# Substitutions in a minibinder against an HsdR N-terminal domain protein

The target is a Bacteroidota protein containing a type I restriction enzyme HsdR N-terminal domain.

Target sequence: MIKVNYPEPVFRFKEENGKEMIFDFIRKQWLLLNEEEWVRQNFIQFLVQELKYPLGLIAVEKEIQLGELKKRFDILVYDRDHKPWMLVECKAGEIALDEKVLHQVLRYNISMPANFLVITNGQFTCAWEKINDELKEISQMPVWK

The site comprises a helix, neighbouring strands and loops, and the N-terminus. A 70-residue minibinder meets it with two helices.

Starting design: MSDPEREFERSKREYEKALARFEEAQRRAMASRGEEYERRYEEHKEAFREALAWLMRLDRAEKRLERSRQ

Folding the sequences together gives this model.
């Protein structure tokens, strides 16, 4: 299990038409706040503030062409050559690892263009590195280089 | 295992067993609290690893079977 030290929040909130909103500072827009969005925004803060991943190389809900299919990822971190480096899937709820995730990990193992896969529900975080076309679990988040 | 069909069927059976263990471990983790939850979560994660390993093996066996039929 990856230990995640969430930084002190710097979030902006507002209420609009009876709905709570949170500001996404990567996309510069207000989003409806729900459990999954909360996980996503907190994880972004962890990547940027704690791990020092470059903000300009983080995309949120980015659609990428995978062969004939398009796949949207919750968080995508690019490497220095602007190629996909890390995929993050954010889950609402108490369990990060369920049967659906088993099939997601298999699918990414087969076709994922990135080096790292991360699954998190905010409380529990699991990560894998792609080594020789196989996903191998890792115990620490990688250093961005 | 020289027979692609035999390997596929075995992998499918073993995956089904591992999946059942994983689902039980998930249920036990969700039913626990405090320090027990931390222990049950590690057991759940280990069962996940086993289920994932068999799922990947099953996928490879399926692809091997498909190639043998072409």
């Amino acid at each position: 299990m990856i230990k995640v030290n969430y930084p002190e929040p710097v979030f902006r909130f507002k209420e609009e038409n009876g709905k709570e909103m949170i500001f996404d500072f990567i996309r510069k827009q207000w989003l409806l706040l729900n459990e999954e969005e909360w996980v996503r925004q907190n994880f972004i803060q962890f990547l940027v503030q704690e791990l020092k991943y470059p903000l300009g190389l983080i995309a949120v809900e980015k659609e990428i062409q995978l062969g004939e299919l398009k796949k949207r990822f919750d968080i995508l971190v690019y490497d220095r050559d602007h190629k996909p480096w890390m995929l993050v899937e954010c889950k609402a709820g108490e369990i990060a690892l369920d049967e659906k995730v088993l099939h997601q990990v298999l699918r990414y193992n087969i076709s994922m263009p990135a080096n790292f896969l991360v699954i998190t529900n905010g409380q529990f975080t699991c990560a894998w590195e792609k080594i020789n076309d196989e996903l191998k679990e890792i115990s620490q988040m990688p250093v961005w280089k | 295992m020289s027979d692609p069909e035999r390997e596929f069927e075995r992998s499918k059976r073993e995956y089904e067993k591992a999946l059942a263990r994983f689902e039980e471990a998930q249920r036990r983790a969700m039913a626990s609290r405090g320090e027990e939850y931390e222990r049950r979560y590690e057991e759940h994660k280990e069962a996940f690893r086993e289920a994932l390993a068999w799922l990947m093996r099953l996928d490879r066996a399926e692809k091997r079977l498909e190639r043998s039929r072409q």

All structures and binding effects here are computed, so they are plausible estimates rather than measurements. Each round modifies the working design, the best so far, and is compared with it.

## Round 1: tyrosine 41 to tryptophan, lysine 45 to phenylalanine

These helix 2 substitutions are predicted to weaken binding. Trp41 leaves target Met1 for Glu94, Ile95 and Ala96, while Phe45 trades a salt bridge to target Glu137 for packing around Met1 and Phe124. Binder helix 1 slips from target Ile95 to Ala96, suggesting that the bulkier pair displaces the binder.

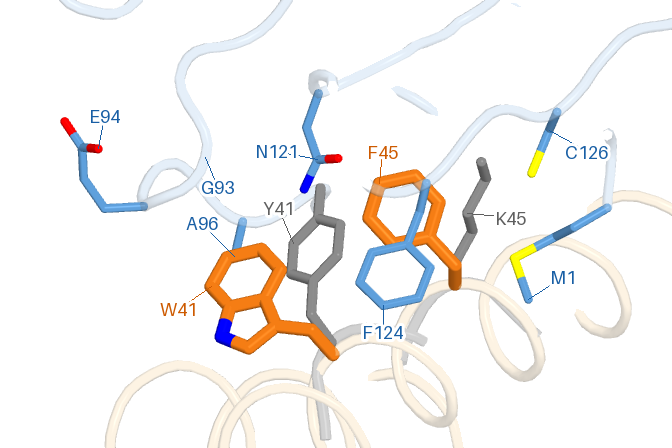
Tyrosine 41 to tryptophan and lysine 45 to phenylalanine near target Met1, Ala96 and Phe124, with old side chains gray (overlaid on the new pose), new ones orange and target residues blue. Here and below, any dashes link polar atoms that lie close in one sampled model; the text follows the consensus of the predictions, so the two can differ.

## Round 2: phenylalanine 22 to methionine, histidine 44 to phenylalanine

Predicted binding weakens. On helix 1, Met22 keeps target Asp98 and Leu102 but loses Leu97. On helix 2, Phe44 still touches Leu97 but cannot make histidine's hydrogen bond to its backbone. A looser hold on this loop may be the cost.

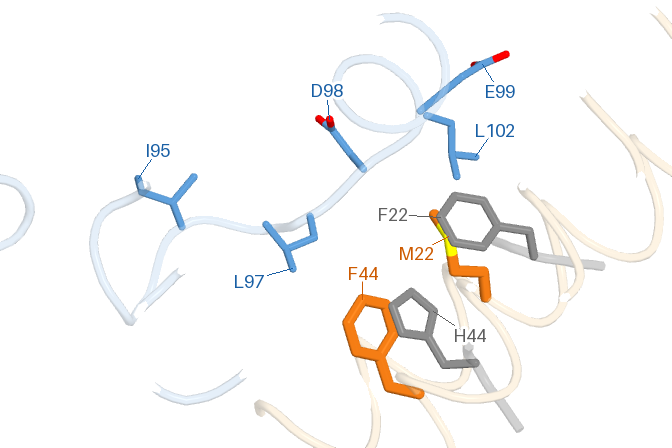
Phenylalanine 22 to methionine and histidine 44 to phenylalanine near target Leu97, Asp98 and Leu102.

## Round 3: lysine 45 to valine, leucine 55 to phenylalanine, methionine 56 to tyrosine

This helix 2 trio is predicted to weaken binding greatly, and no reliable complex emerges. Binder Leu55 originally fits against target Leu102, His103 and Leu106, beside Met56 on target Asn109. Adjacent rings could crowd that helix, and valine is a poor helix former.

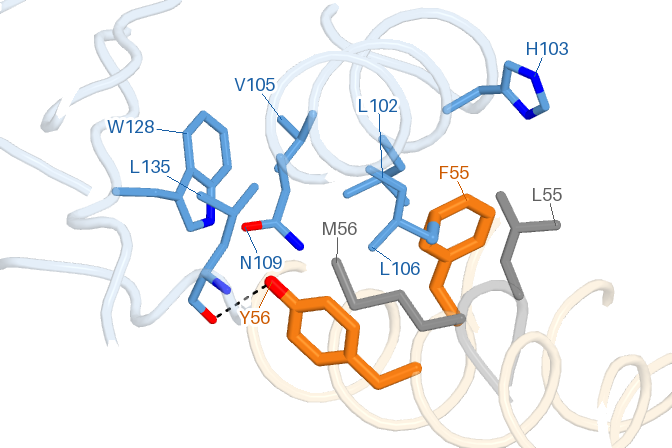
Leucine 55 to phenylalanine and methionine 56 to tyrosine near target Leu102, Leu106 and Asn109.

## Round 4: phenylalanine 22 to methionine, methionine 56 to phenylalanine

Predicted binding is essentially unchanged, and the pair is not kept. Phe56 reaches beyond target Asn109 to the hydrophobic Val105, Leu106 and Leu135. Met22 again loses target Leu97, and binder Lys45 loses its salt bridge, so gains and losses may cancel.

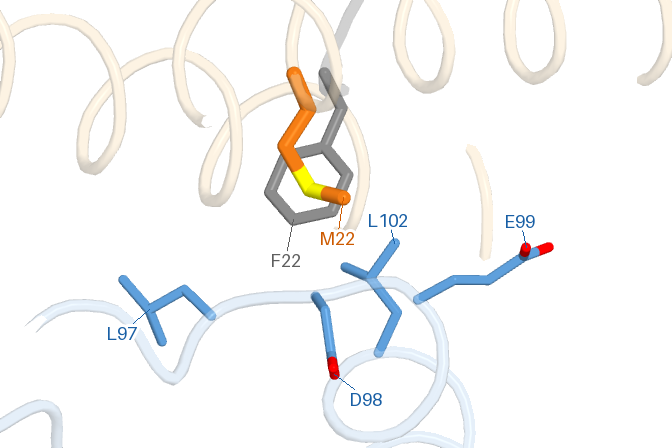
Phenylalanine 22 to methionine near target Leu97, Asp98 and Leu102.

## Round 5: lysine 45 to alanine, methionine 56 to phenylalanine

The pair is predicted to strengthen binding and enters the working design. Ala45 gives up the salt bridge and touches target Met1, while binder Arg49 keeps its own bridge to target Glu137 and packs closer. Phe56 adds target Leu106 to its Asn109 contact. Both changes put nonpolar groups on nonpolar surface, but neither is tested alone.

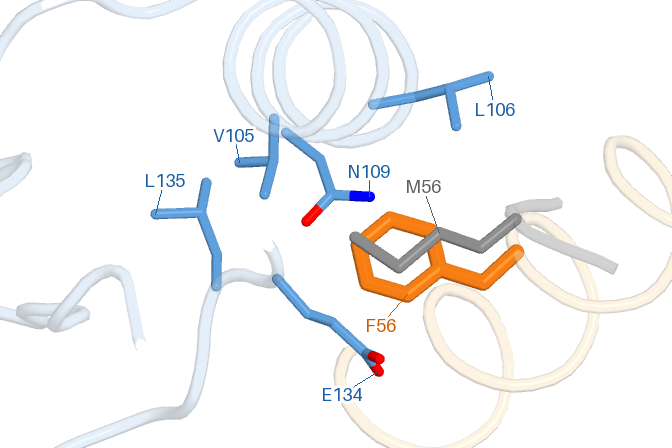
Methionine 56 to phenylalanine near target Val105, Leu106 and Asn109.

## Round 6: glutamine 26 to tyrosine, tyrosine 37 to glutamate, aspartate 59 to valine

A large loss of binding is predicted, with no dependable pose. Gln26 on helix 1 had rested on target Ile95, and Tyr37 and Asp59 on helix 2 on target Phe124 and Leu106. Placing a charge beside Phe124 may hurt, but the effects cannot be separated.

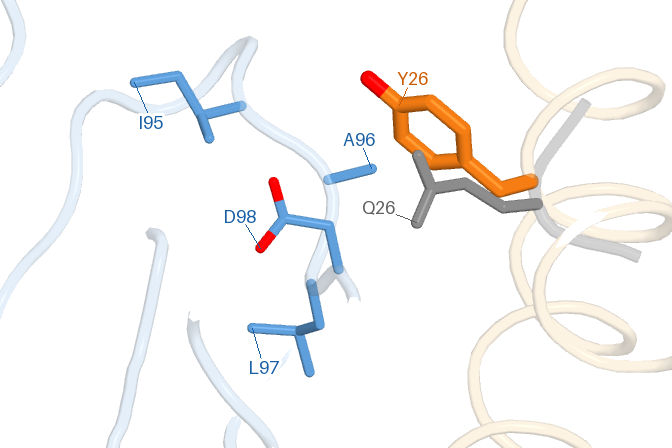
Glutamine 26 to tyrosine near target Ile95, Ala96 and Leu97.

## Round 7: tyrosine 41 to valine, phenylalanine 56 to tyrosine

Together these are predicted to weaken binding sharply. Val41 retains target Phe124 but loses Met1 and the hydrogen bond that the working design makes to the Ala96 backbone. Tyr56 keeps phenylalanine's partners, which points toward the shortened residue 41, although the added hydroxyl could also carry a cost.

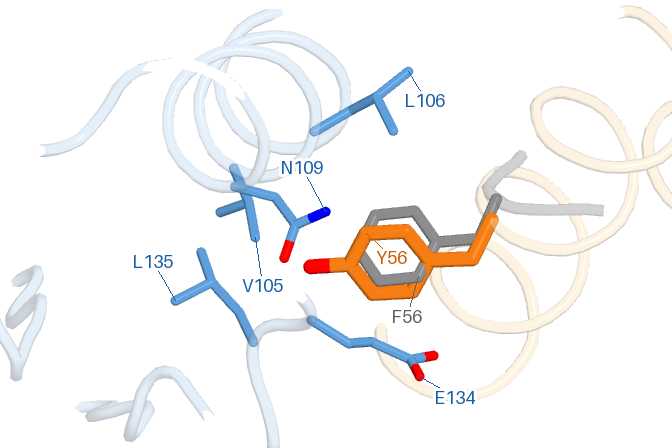
Phenylalanine 56 to tyrosine near target Leu106 and Asn109.

## Round 8: tyrosine 15 to tryptophan, leucine 19 to phenylalanine

These helix 1 substitutions are predicted to weaken binding severely, leaving the binder's placement uncertain. Previously, Tyr15 only grazes target Glu99, Leu102 and His103, while Leu19 lies against Glu99. There may be too little room for both enlargements.

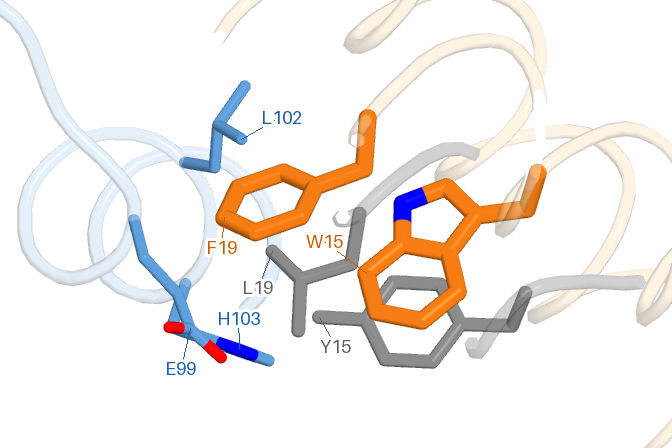
Tyrosine 15 to tryptophan and leucine 19 to phenylalanine near target Glu99, Leu102 and His103.

## Round 9: leucine 19 to phenylalanine, phenylalanine 56 to arginine

Predicted binding is far weaker, again without a trustworthy pose. Arg56 puts a charge where a ring had covered target Leu106. Phe19, replacing the leucine on target Glu99, is shared with round 8 and may also contribute.

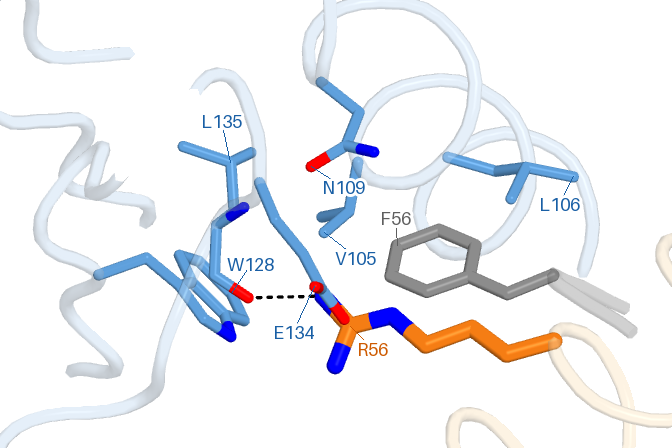
Phenylalanine 56 to arginine near target Val105, Leu106 and Asn109.

## Round 10: phenylalanine 22 to leucine, glutamate 42 to lysine, phenylalanine 56 to tryptophan

The combination is predicted to weaken binding greatly. Leu22 loses target Leu97, and Lys42 on helix 2 loses glutamate's faint touch on target Met1. Trp56 adds target Leu135, but binder Tyr41 loses its hydrogen bond. These modest shifts do not explain the size of the drop.

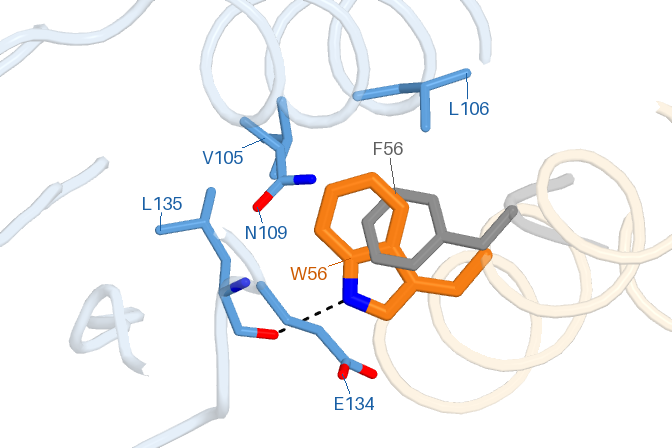
Phenylalanine 56 to tryptophan near target Leu106, Asn109 and Leu135.

## Round 11: alanine 45 to leucine, leucine 52 to methionine, phenylalanine 56 to tyrosine

Much weaker binding is predicted, and the complex cannot be placed reliably. The changes disturb helix 2 where it had met target Met1, Leu102, Val105 and Leu106. All three new residues are largely hydrophobic, so shape may matter as much as hydrophobicity.

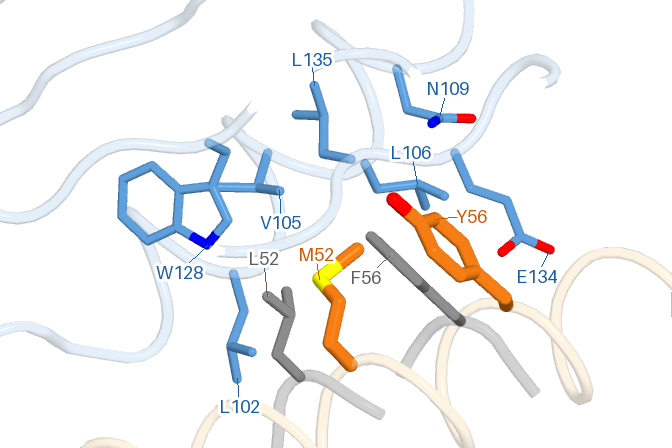
Leucine 52 to methionine and phenylalanine 56 to tyrosine near target Leu102, Val105 and Leu106.

## Round 12: leucine 19 to valine, glutamine 26 to asparagine, glutamate 42 to alanine

These shorter side chains are predicted to weaken binding. Val19 still meets target Glu99, but Asn26 leaves Ile95 and only brushes Ala96 and Leu97. Ala42 makes no lasting contact, and binder Tyr41 loses its hydrogen bond. Reduced contact with the target loop is a plausible cause.

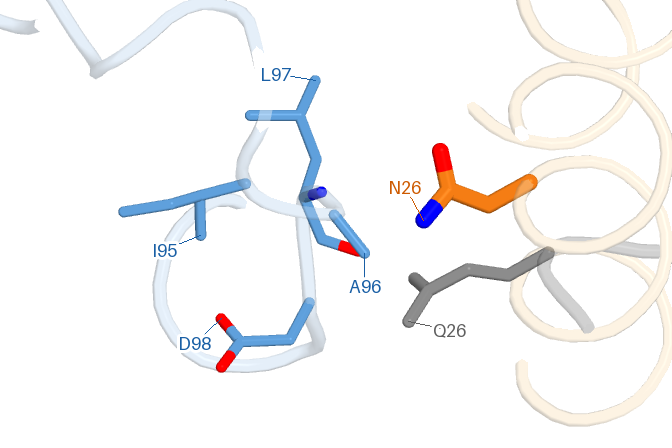
Glutamine 26 to asparagine near target Ile95, Ala96 and Leu97.

## Round 13: tyrosine 41 to tryptophan, arginine 49 to glutamate

This pair is predicted to weaken binding drastically and yields no credible pose. Glu49 replaces the salt bridge to target Glu137 with likely repulsion, while Trp41 lacks the hydroxyl suited to bonding with the target's Ala96 backbone.

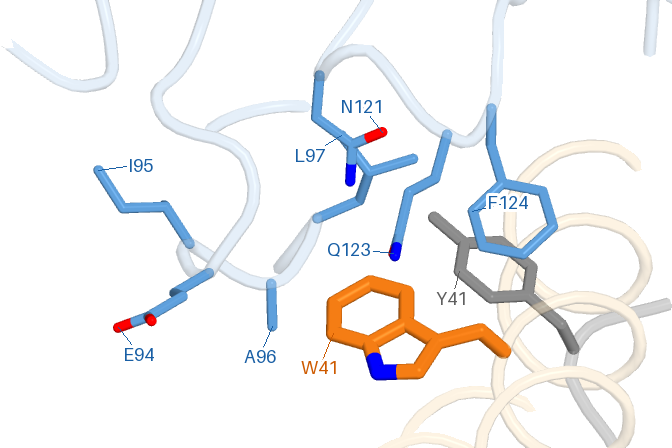
Tyrosine 41 to tryptophan near target Ala96, Leu97 and Phe124.

## Round 14: leucine 19 to lysine, alanine 51 to glutamate

Predicted binding weakens greatly, with no settled pose. Lys19 could in principle pair with target Glu99. However, Glu51 on helix 2 puts a larger, charged group where alanine touched target Leu102, and burying that charge is probably costly.

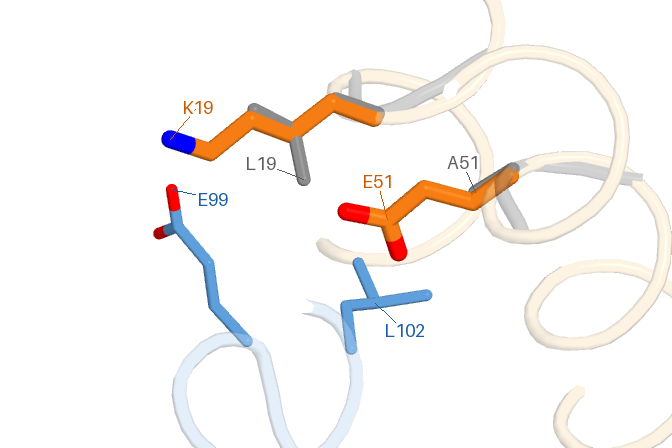
Leucine 19 to lysine and alanine 51 to glutamate, overlaid on the earlier pose near target Glu99 and Leu102.

## Round 15: tyrosine 15 to phenylalanine, phenylalanine 22 to methionine, histidine 44 to phenylalanine

The trio is predicted to strengthen binding and joins the working design. Phe15 settles onto target Glu99 and Leu102, which tyrosine barely reached. Met22 releases target Leu97, and Phe44 moves from Ile95 and Leu97 to Met1 and Phe124. Binder Gln26 takes over the hydrogen bond to the Leu97 backbone, and binder Glu23 no longer sits close to the like-charged target Glu99.

Met22 and Phe44 fared worse in round 2. The reversal may reflect Phe15, the Ala45 and Phe56 now present, or both.

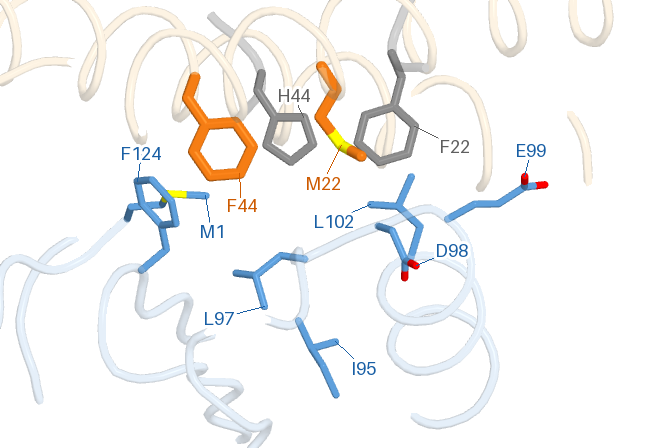
Phenylalanine 22 to methionine and histidine 44 to phenylalanine near target Met1, Leu97, Leu102 and Phe124.

## Round 16: phenylalanine 48 to leucine, leucine 55 to valine

Shrinking these helix 2 residues is predicted to weaken binding. Leu48 keeps target Met1 and Cys126 but loses Val101, Leu102 and Trp128. Val55 scarcely reaches target Leu102, His103 and Leu106. Both probably leave hydrophobic space unfilled.

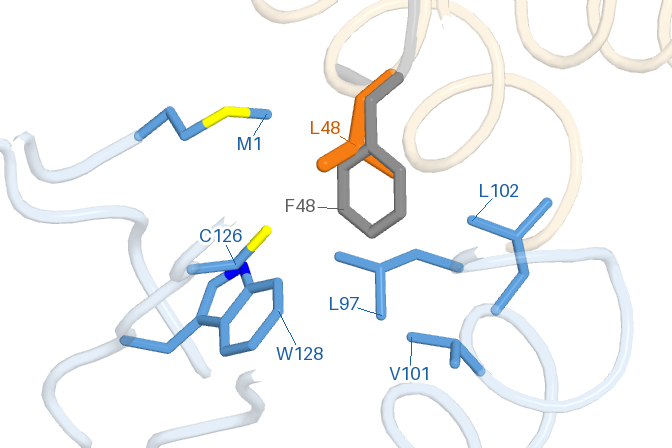
Phenylalanine 48 to leucine near target Val101, Leu102 and Trp128.

## The resulting design

The best design comes from round 15 and carries Phe15, Met22, Phe44, Ala45 and Phe56. It is predicted to bind more strongly than the starting design, with a confidently modelled interface.

Final sequence: MSDPEREFERSKREFEKALARMEEAQRRAMASRGEEYERRYEEFAEAFREALAWLFRLDRAEKRLERSRQ

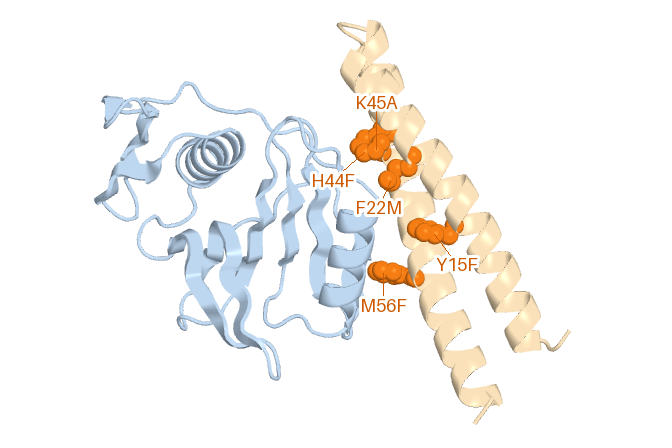
The final complex, with the target pale blue, the binder pale orange and substituted side chains as orange spheres.

## What the target wants from a binder

The predictions favor well-fitted hydrophobic side chains along the target helix. Binder Phe48, Leu52 and Leu55 cover the surface around target Leu102 and Trp128, flanked by Phe15, Leu19 and Met22, with Phe56 on target Leu106. Target Met1 and Phe124 suit aromatic rings at binder positions 41 and 44, with a small residue at 45.

Polar groups are favored where they find partners. In the final model, binder Gln26 and Tyr41 hydrogen-bond to the backbones of target Leu97 and Ile2, while binder Arg49 and Glu38 pair with target Glu137 and Lys3.

The predictions disfavor charges at binder positions 51 and 56, an acid at 49, shorter residues at 26, 41, 48 and 55, and larger rings at 15, 19 and 41. Every round combines substitutions, so these preferences are inferences, and they can depend on neighbouring residues.